# A Minibinder for the Sigma 54 Modulation Protein of Myxococcus xanthus

The surface in question lay near the N-terminus of the Sigma 54 modulation protein from Myxococcus xanthus, where a β-strand runs through a loop into a helix. A 71-residue minibinder was varied against it, each design being made from the best so far, called the template. All structures and binding effects here were computed, and would need experiments to confirm them.

Target sequence: MNRALQITYRGMETSEALSEHIRDHAGKLEQFYDGIVGCHVVVEEPHRHKQHGRHFHVRVDVSVPGRNIVASRDPQARTGHEDAYQAVTEAFDAARRQLQHYADALNTHHG

Starting binder: DEENDIHIFILRVRLPDGSTGYRELRLETRNGERRFTVYYFDEDGNRLPIELSEEEFEEILEEYLEYLRNQ

Modelled complex:
């Protein structure tokens, strides 16, 4: 069965390692909830032309029947170690938590 | 505004040997110039030397453009 994963790199070049990381997370999310019909991940580095501290914004948009589940992370620059890898992980963790809430609401017939 | 966007469409597909892999359509857009490439990978992430006919390539591209239009 084919499931669409779309990755958009905006204001930055692609990264094979980051794409693999995203693909791995999307695969795990699909195993967690097989009702997923698609996933779109946007990775932005709006200040890539600056040399100090890489700053990434990651959005994960998971399509399920009836709605989209959207989670994003704007990593804090205060640490000085902005890591797109970690931002992706955190965005997918947030999406998984929202999916769990969605799935729990579907399984509850008390109402 | 000039923006350089790179879109990667990834679908899980059945490879010729019957195993599962994925297809990556890469669209780079820069100031009205577009470049399409299609890659196939096995489940371990190794690139496979699969060649597409012109008809196959055009079908993949049209499918992608239709997805974009329906978003």
């Amino acid at each position: 069965m084919n499931r669409a994963l779309q990755i958009t790199y905006r204001g930055m070049e692609t990264s094979e390692a980051l794409s693999e990381h995203i693909r791995d997370h999307a695969g795990k999310l699909e195993q967690f909830y097989d009702g997923i019909v698609g996933c779109h991940v946007v990775v932005e580095e709006p200040h890539r032309h600056k040399q100090h501290g890489r700053h990434f914004h990651v959005r994960v948009d998971v399509s399920v029947p009836g709605r989209n589940i959207v989670a994003s992370r704007d990593p804090q620059a205060r640490t000085g170690h902005e890591d797109a890898y970690q931002a992706v992980t955190e965005a997918f963790d947030a999406a998984r938590r929202q999916l769990q809430h969605y799935a729990d609401a579907l399984n509850t017939h008390h109402g | 505004d000039e923006e350089n966007d790179i879109h990667i469409f990834i679908l899980r597909v059945r490879l010729p040997d019957g195993s599962t892999g994925y297809r990556e359509l890469r669209l780079e857009t820069r100031n009205g110039e577009r470049r399409f490439t299609v890659y196939y990978f096995d489940e371990d992430g190794n690139r496979l030397p699969i060649e597409l006919s012109e008809e196959e390539f055009e079908e993949i591209l049209e499918e992608y453009l239709e997805y974009l239009r329906n978003q």

The starting binder, which served as the first template, had no reliably predicted position on the target.

## The binder's helix and sheet

The swap of Y to F at position 64 was predicted to spare affinity. Removing the hydroxyl left a phenylalanine in the binder's helix with no consistent target contact, and the template was unchanged.

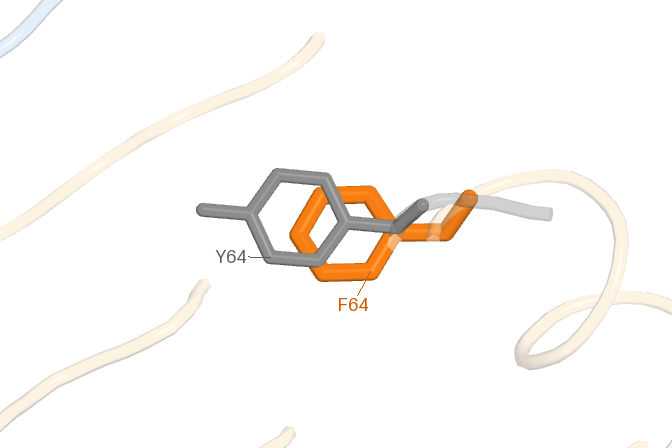
Y to F at position 64, with no target residue near enough to draw; close-ups show old side chains in gray, new ones in orange and target residues in blue. In every panel, a dashed line is a polar contact in that particular model; some don't hold up in repeat predictions, and the text doesn't count them.

With I to T at position 8 and Q to Y at position 71, predicted binding went down. One swap put a polar group in the first strand, the other a ring at the C-terminus. The binder still found no definite placement, so neither could be singled out.

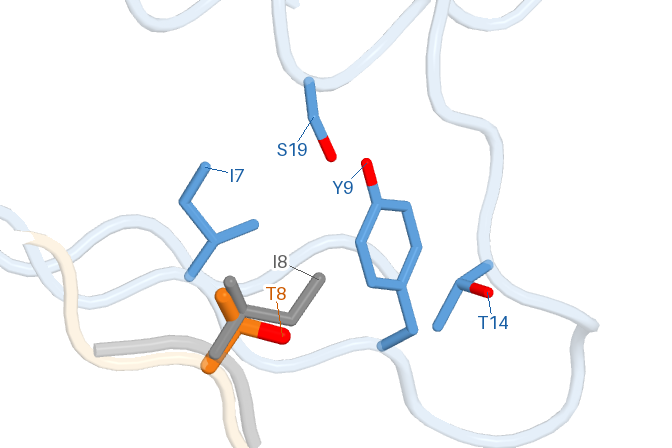
I to T at position 8, with target I7, Y9, T14 and S19.

The variant with L to A at position 27 was a keeper, modelled to bind better. The binder now settled on the target, although this second-strand alanine made no regular contact with it. The smaller side chain may have helped indirectly, through the binder's own packing. This design became the template.

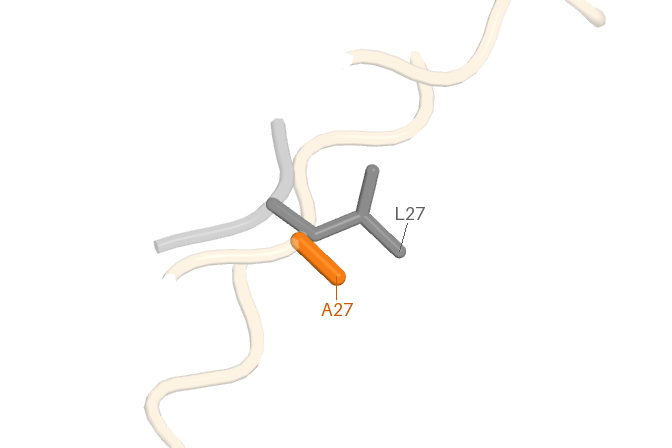
L to A at position 27, with no target residue near enough to draw.

## The paired strands and their flank

In the calculations, D to E at position 5 appeared neutral. The longer acid kept the salt bridge and packing with target R10 but no longer rested against target T8. Binder N4 gained a backbone hydrogen bond to target G11, and binder R12 met target M1. Either acid seemed to suit the arginine, and the template stood.

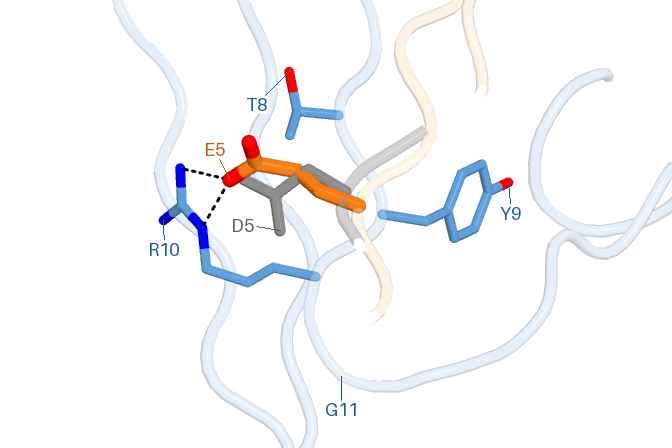
D to E at position 5, with target T8, Y9, R10 and G11.

Swapping E to M at position 24 compromised predicted affinity. The glutamate, on the binder's second strand, had formed a salt bridge with target R23. Uncharged methionine could not, and the placement of the whole binder became uncertain, suggesting that the charge pair helped hold this template in position.

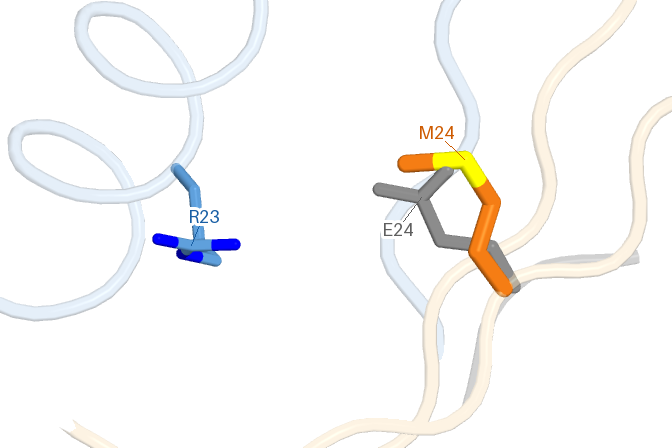
E to M at position 24, with target R23.

When D to E at position 5 was combined with I to T at position 6, computed binding went up. Binder E5 kept the salt bridge to target R10, and the bond from binder N4 to target G11 reappeared. Threonine, like isoleucine, made a backbone hydrogen bond to target Y9 and lay against target T14. Since the glutamate alone had been neutral, the gain pointed to threonine, alone or in concert with it. Its β-branched shape favors strands, and its hydroxyl may have suited the polar neighbor. Both swaps entered the template.

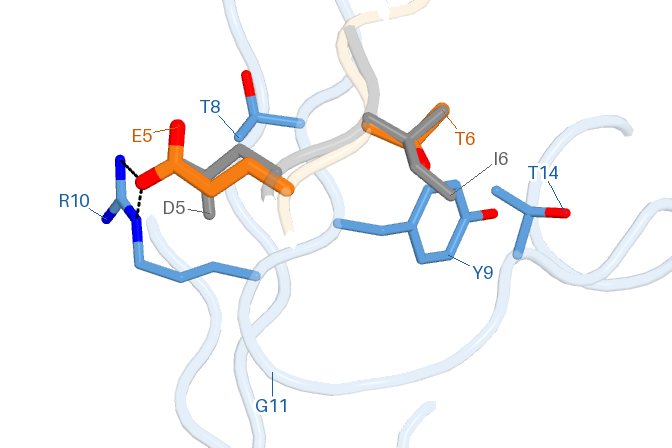
I to T at position 6 and D to E at position 5, with target T8, Y9, R10, G11 and T14.

The design with I to L at position 8 was expected to bind better and was kept. Leucine preserved the backbone hydrogen bond to target I7 and the packing on target Y9, and also nestled against I7 itself. Branching farther from the backbone probably fitted this hydrophobic patch more closely. Binder R26 traded a salt bridge with target E16 for a hydrogen bond to target T14, while binder Y67 reached target Q6 and binder I10 left target R23.

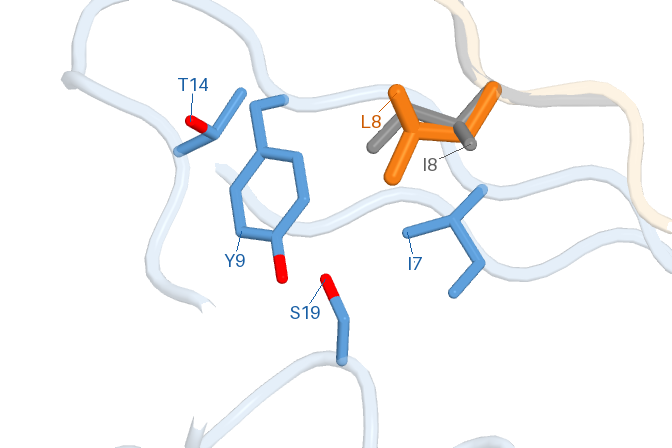
I to L at position 8, with target I7, Y9, T14 and S19.

By the modelling, L to H at position 11 appeared to weaken binding. Both side chains touched target A4, but its methyl group offers a polar imidazole nothing to hydrogen-bond with. That mismatch plausibly outweighed new contacts from binder E5 to target T8 and binder I10 to target R23. Leucine stayed.

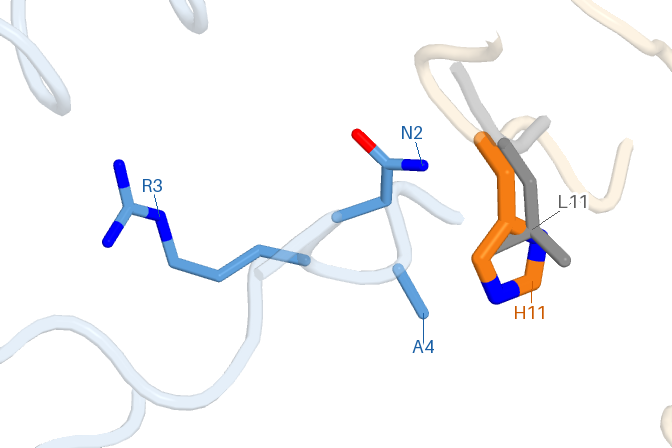
L to H at position 11, with target N2, R3 and A4.

The swaps of L to M at position 8 and R to L at position 12 sharply reduced predicted affinity. Methionine kept leucine's contacts, and the new L12 replaced a potentially repulsive approach to target R3 with packing on target N2. Yet the binder shifted, and its F9, L11 and Y67 all came away from target A4. That loss may explain the decline, though it could not be assigned to either swap.

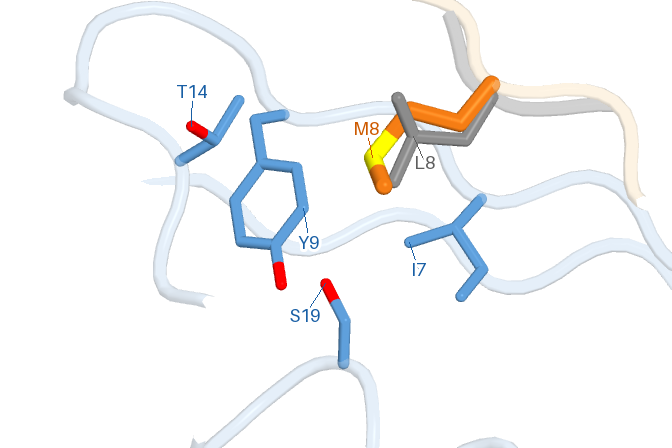
L to M at position 8, with target I7, Y9, T14 and S19.

For E to I at position 5 together with L to Y at position 68, modelled binding fell. Isoleucine still leaned on target R10 but could not form the salt bridge, and tyrosine lost leucine's faint touch on target Q6. Binder R26 also gave up its bond to target T14, and binder Y67 its contact with target A4. The pair was discarded with the cause unresolved.

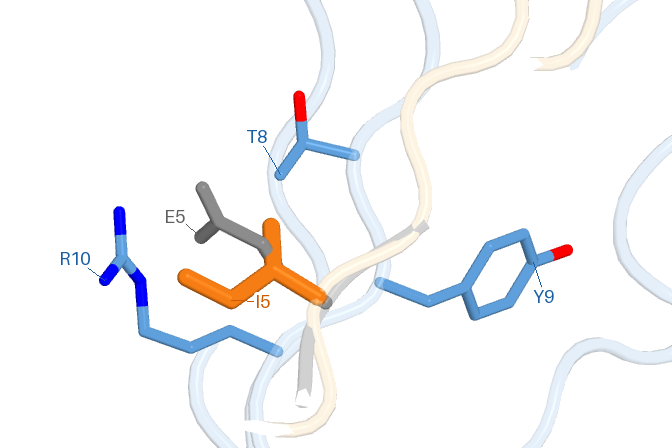
E to I at position 5, with target T8, Y9 and R10.

## Positions away from the contact surface

The variant with F to E at position 41 was predicted to bind worse and was dropped. Neither residue on this third strand engaged the target consistently, but the binder moved, pulling its F9 and L11 off target A4 and its I10 off target I7. Replacing an aromatic ring with a charge may have disturbed the sheet supporting them.

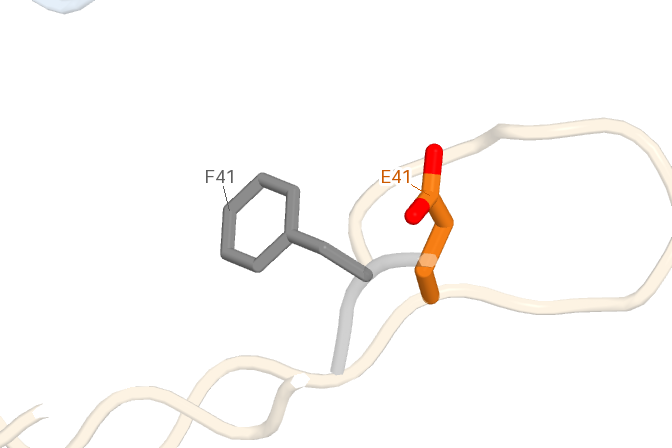
F to E at position 41, with no target residue near enough to draw.

Together, E to P at position 2 and I to V at position 60 appeared to boost computed binding. Neither site, one in the binder's N-terminal loop and one in its helix, had lasting target contact before or after. Binder I10 regained its packing on target R23, but the contacts did not show which swap helped or how. Both were carried forward.

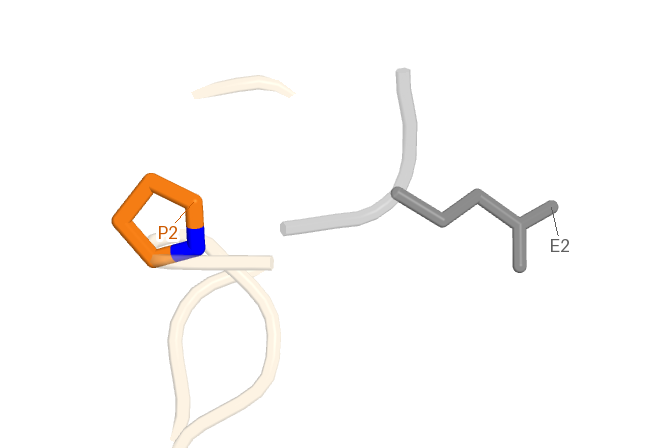
E to P at position 2, with the old binder laid onto the new pose and no target residue near enough to draw.

## Facing the target's helix and loop

The swap of Y to R at position 22 raised predicted affinity. Like the tyrosine, this second-strand arginine lay against target R23, now bringing two positive charges close. Arginines can stack through their flat guanidinium groups, which may have offset the repulsion. The gain came despite lost contacts from binder L8, R47 and Y67 to target Y9, E16 and Q6, respectively. This became the template.

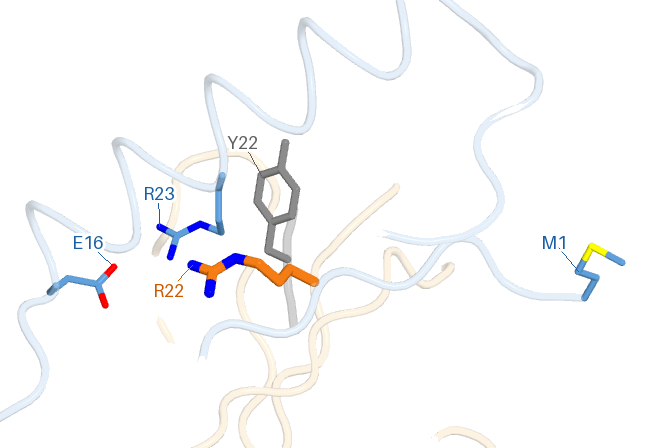
Y to R at position 22, with target M1, E16 and R23.

With R to L at position 26, expected binding dropped steeply. The arginine had only grazed target T14 and E16, and leucine held neither. The binder shifted, its E24 bridging to target R23 while its F9, I10 and R22 lost their packing on target A4, I7 and R23, respectively. A long, positive side chain near the acidic E16 may have steadied the alignment, so arginine was retained.

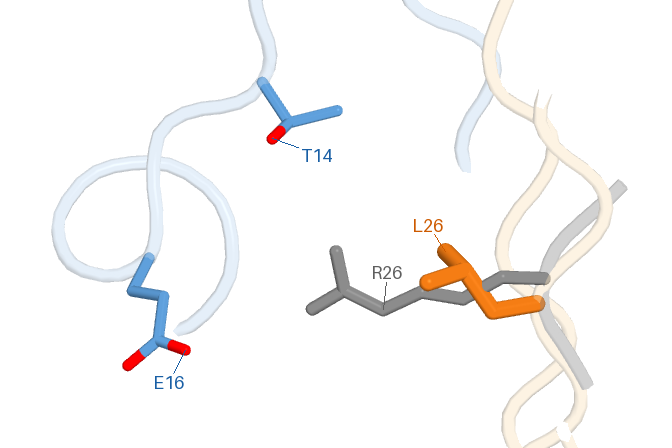
R to L at position 26, with target T14 and E16.

The design with R to Q at position 22 was modelled to bind far worse and was set aside. Glutamine removed the like-charge pairing but scarcely reached target R23. Binder F9 and Y67 left target A4, and binder I10 left target I7. Since tyrosine and arginine had both packed against R23, reach and a broad, flat end seemed more important here than avoiding positive charge.

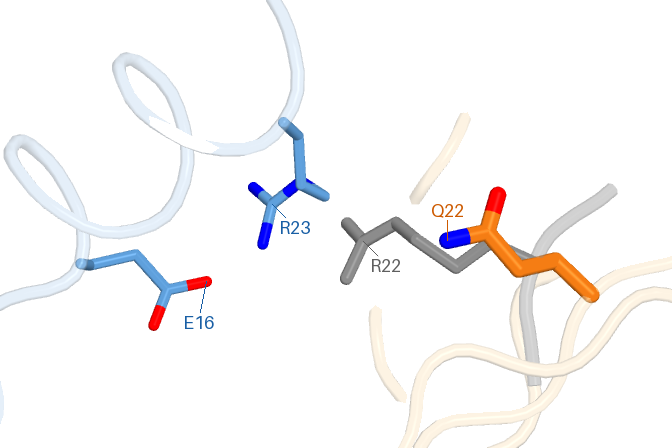
R to Q at position 22, with target E16 and R23.

## Along the target's strand

In the predictions, F to L at position 9 appeared to compromise binding severely. The phenyl ring had covered target A4, whereas leucine merely brushed target A4, L5 and Q6. Hydrophobicity alone seemed insufficient, perhaps because so small a target residue needs a large partner to close the gap. Phenylalanine stayed.

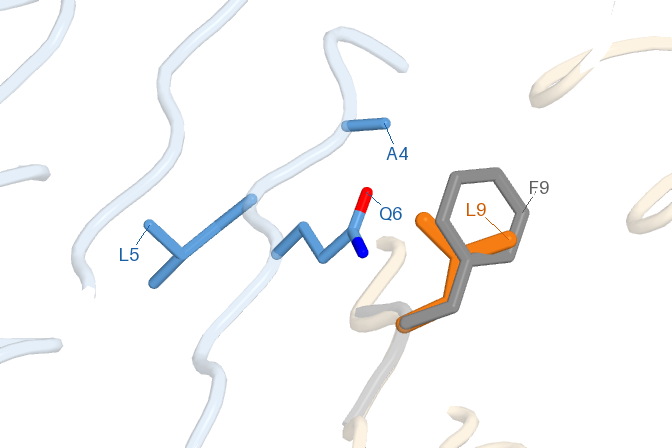
F to L at position 9, with target A4, L5 and Q6.

The swaps of E to K at position 5 and L to K at position 68 left predicted affinity about unchanged. Binder K5 lost the salt bridge, sat near the like-charged target R10 and packed on target T8, while binder K68 skimmed target Q6 as leucine had. Binder H7 moved its hydrogen bond and packing from target T8 to Q6. The salt bridge thus seemed dispensable in this combination, and the template was left as it was.

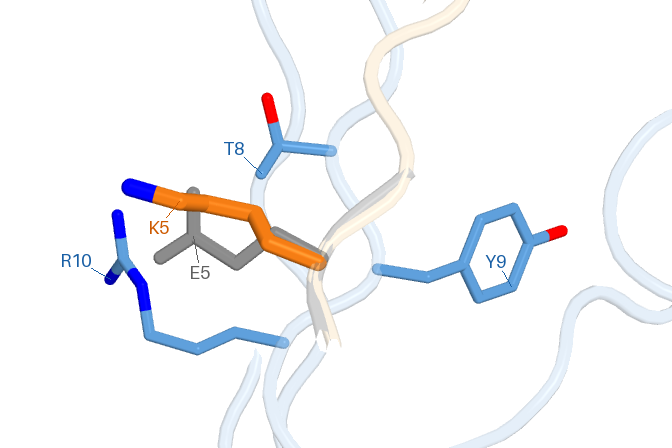
E to K at position 5, with target T8, Y9 and R10.

## The interface as a whole

The best design was the template that arose from Y to R at position 22. It carried P2, E5, T6, L8, R22, A27 and V60, had a confidently modelled interface, and was predicted to bind far better than the start.

Final binder: DPENETHLFILRVRLPDGSTGRRELRAETRNGERRFTVYYFDEDGNRLPIELSEEEFEEVLEEYLEYLRNQ

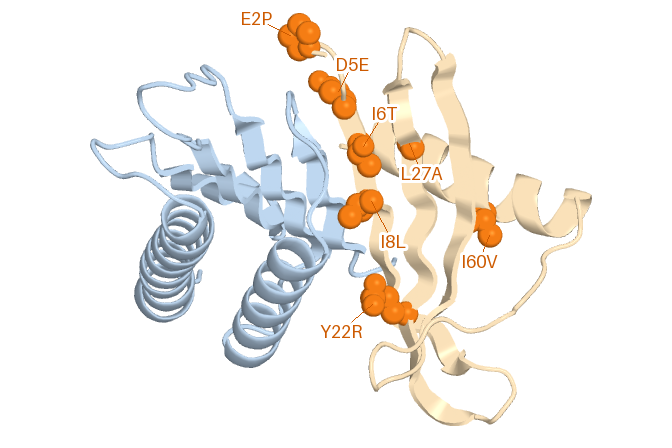
The whole final complex, with the target pale blue, the binder pale orange and side chains that differ from the start as orange spheres.

The predictions favored a binder that paired with the target's N-terminal strand, with backbone hydrogen bonds from binder N4, T6, L8 and I10 to target G11, Y9, I7 and L5, respectively. Along the binder's strand they preferred threonine at 6 beside target T14, leucine at 8 against target I7, and an aromatic ring at 9 with a nonpolar leucine at 11 over target A4. Binder Y67 also covered A4, binder I10 packed on target L5, I7 and R23, and binder H7 and Y64 hydrogen-bonded to target T8 and Q6. An acid at binder position 5 complemented target R10 but did not appear essential.

On the binder's second strand, the predictions favored arginine at 22 against target R23, glutamate at 24, arginine at 26 near target T14 and E16, and alanine at 27. They disfavored a smaller or polar side chain over target A4, glutamine at 22, hydrophobic replacements at 24 or 26, and an acid in place of binder F41.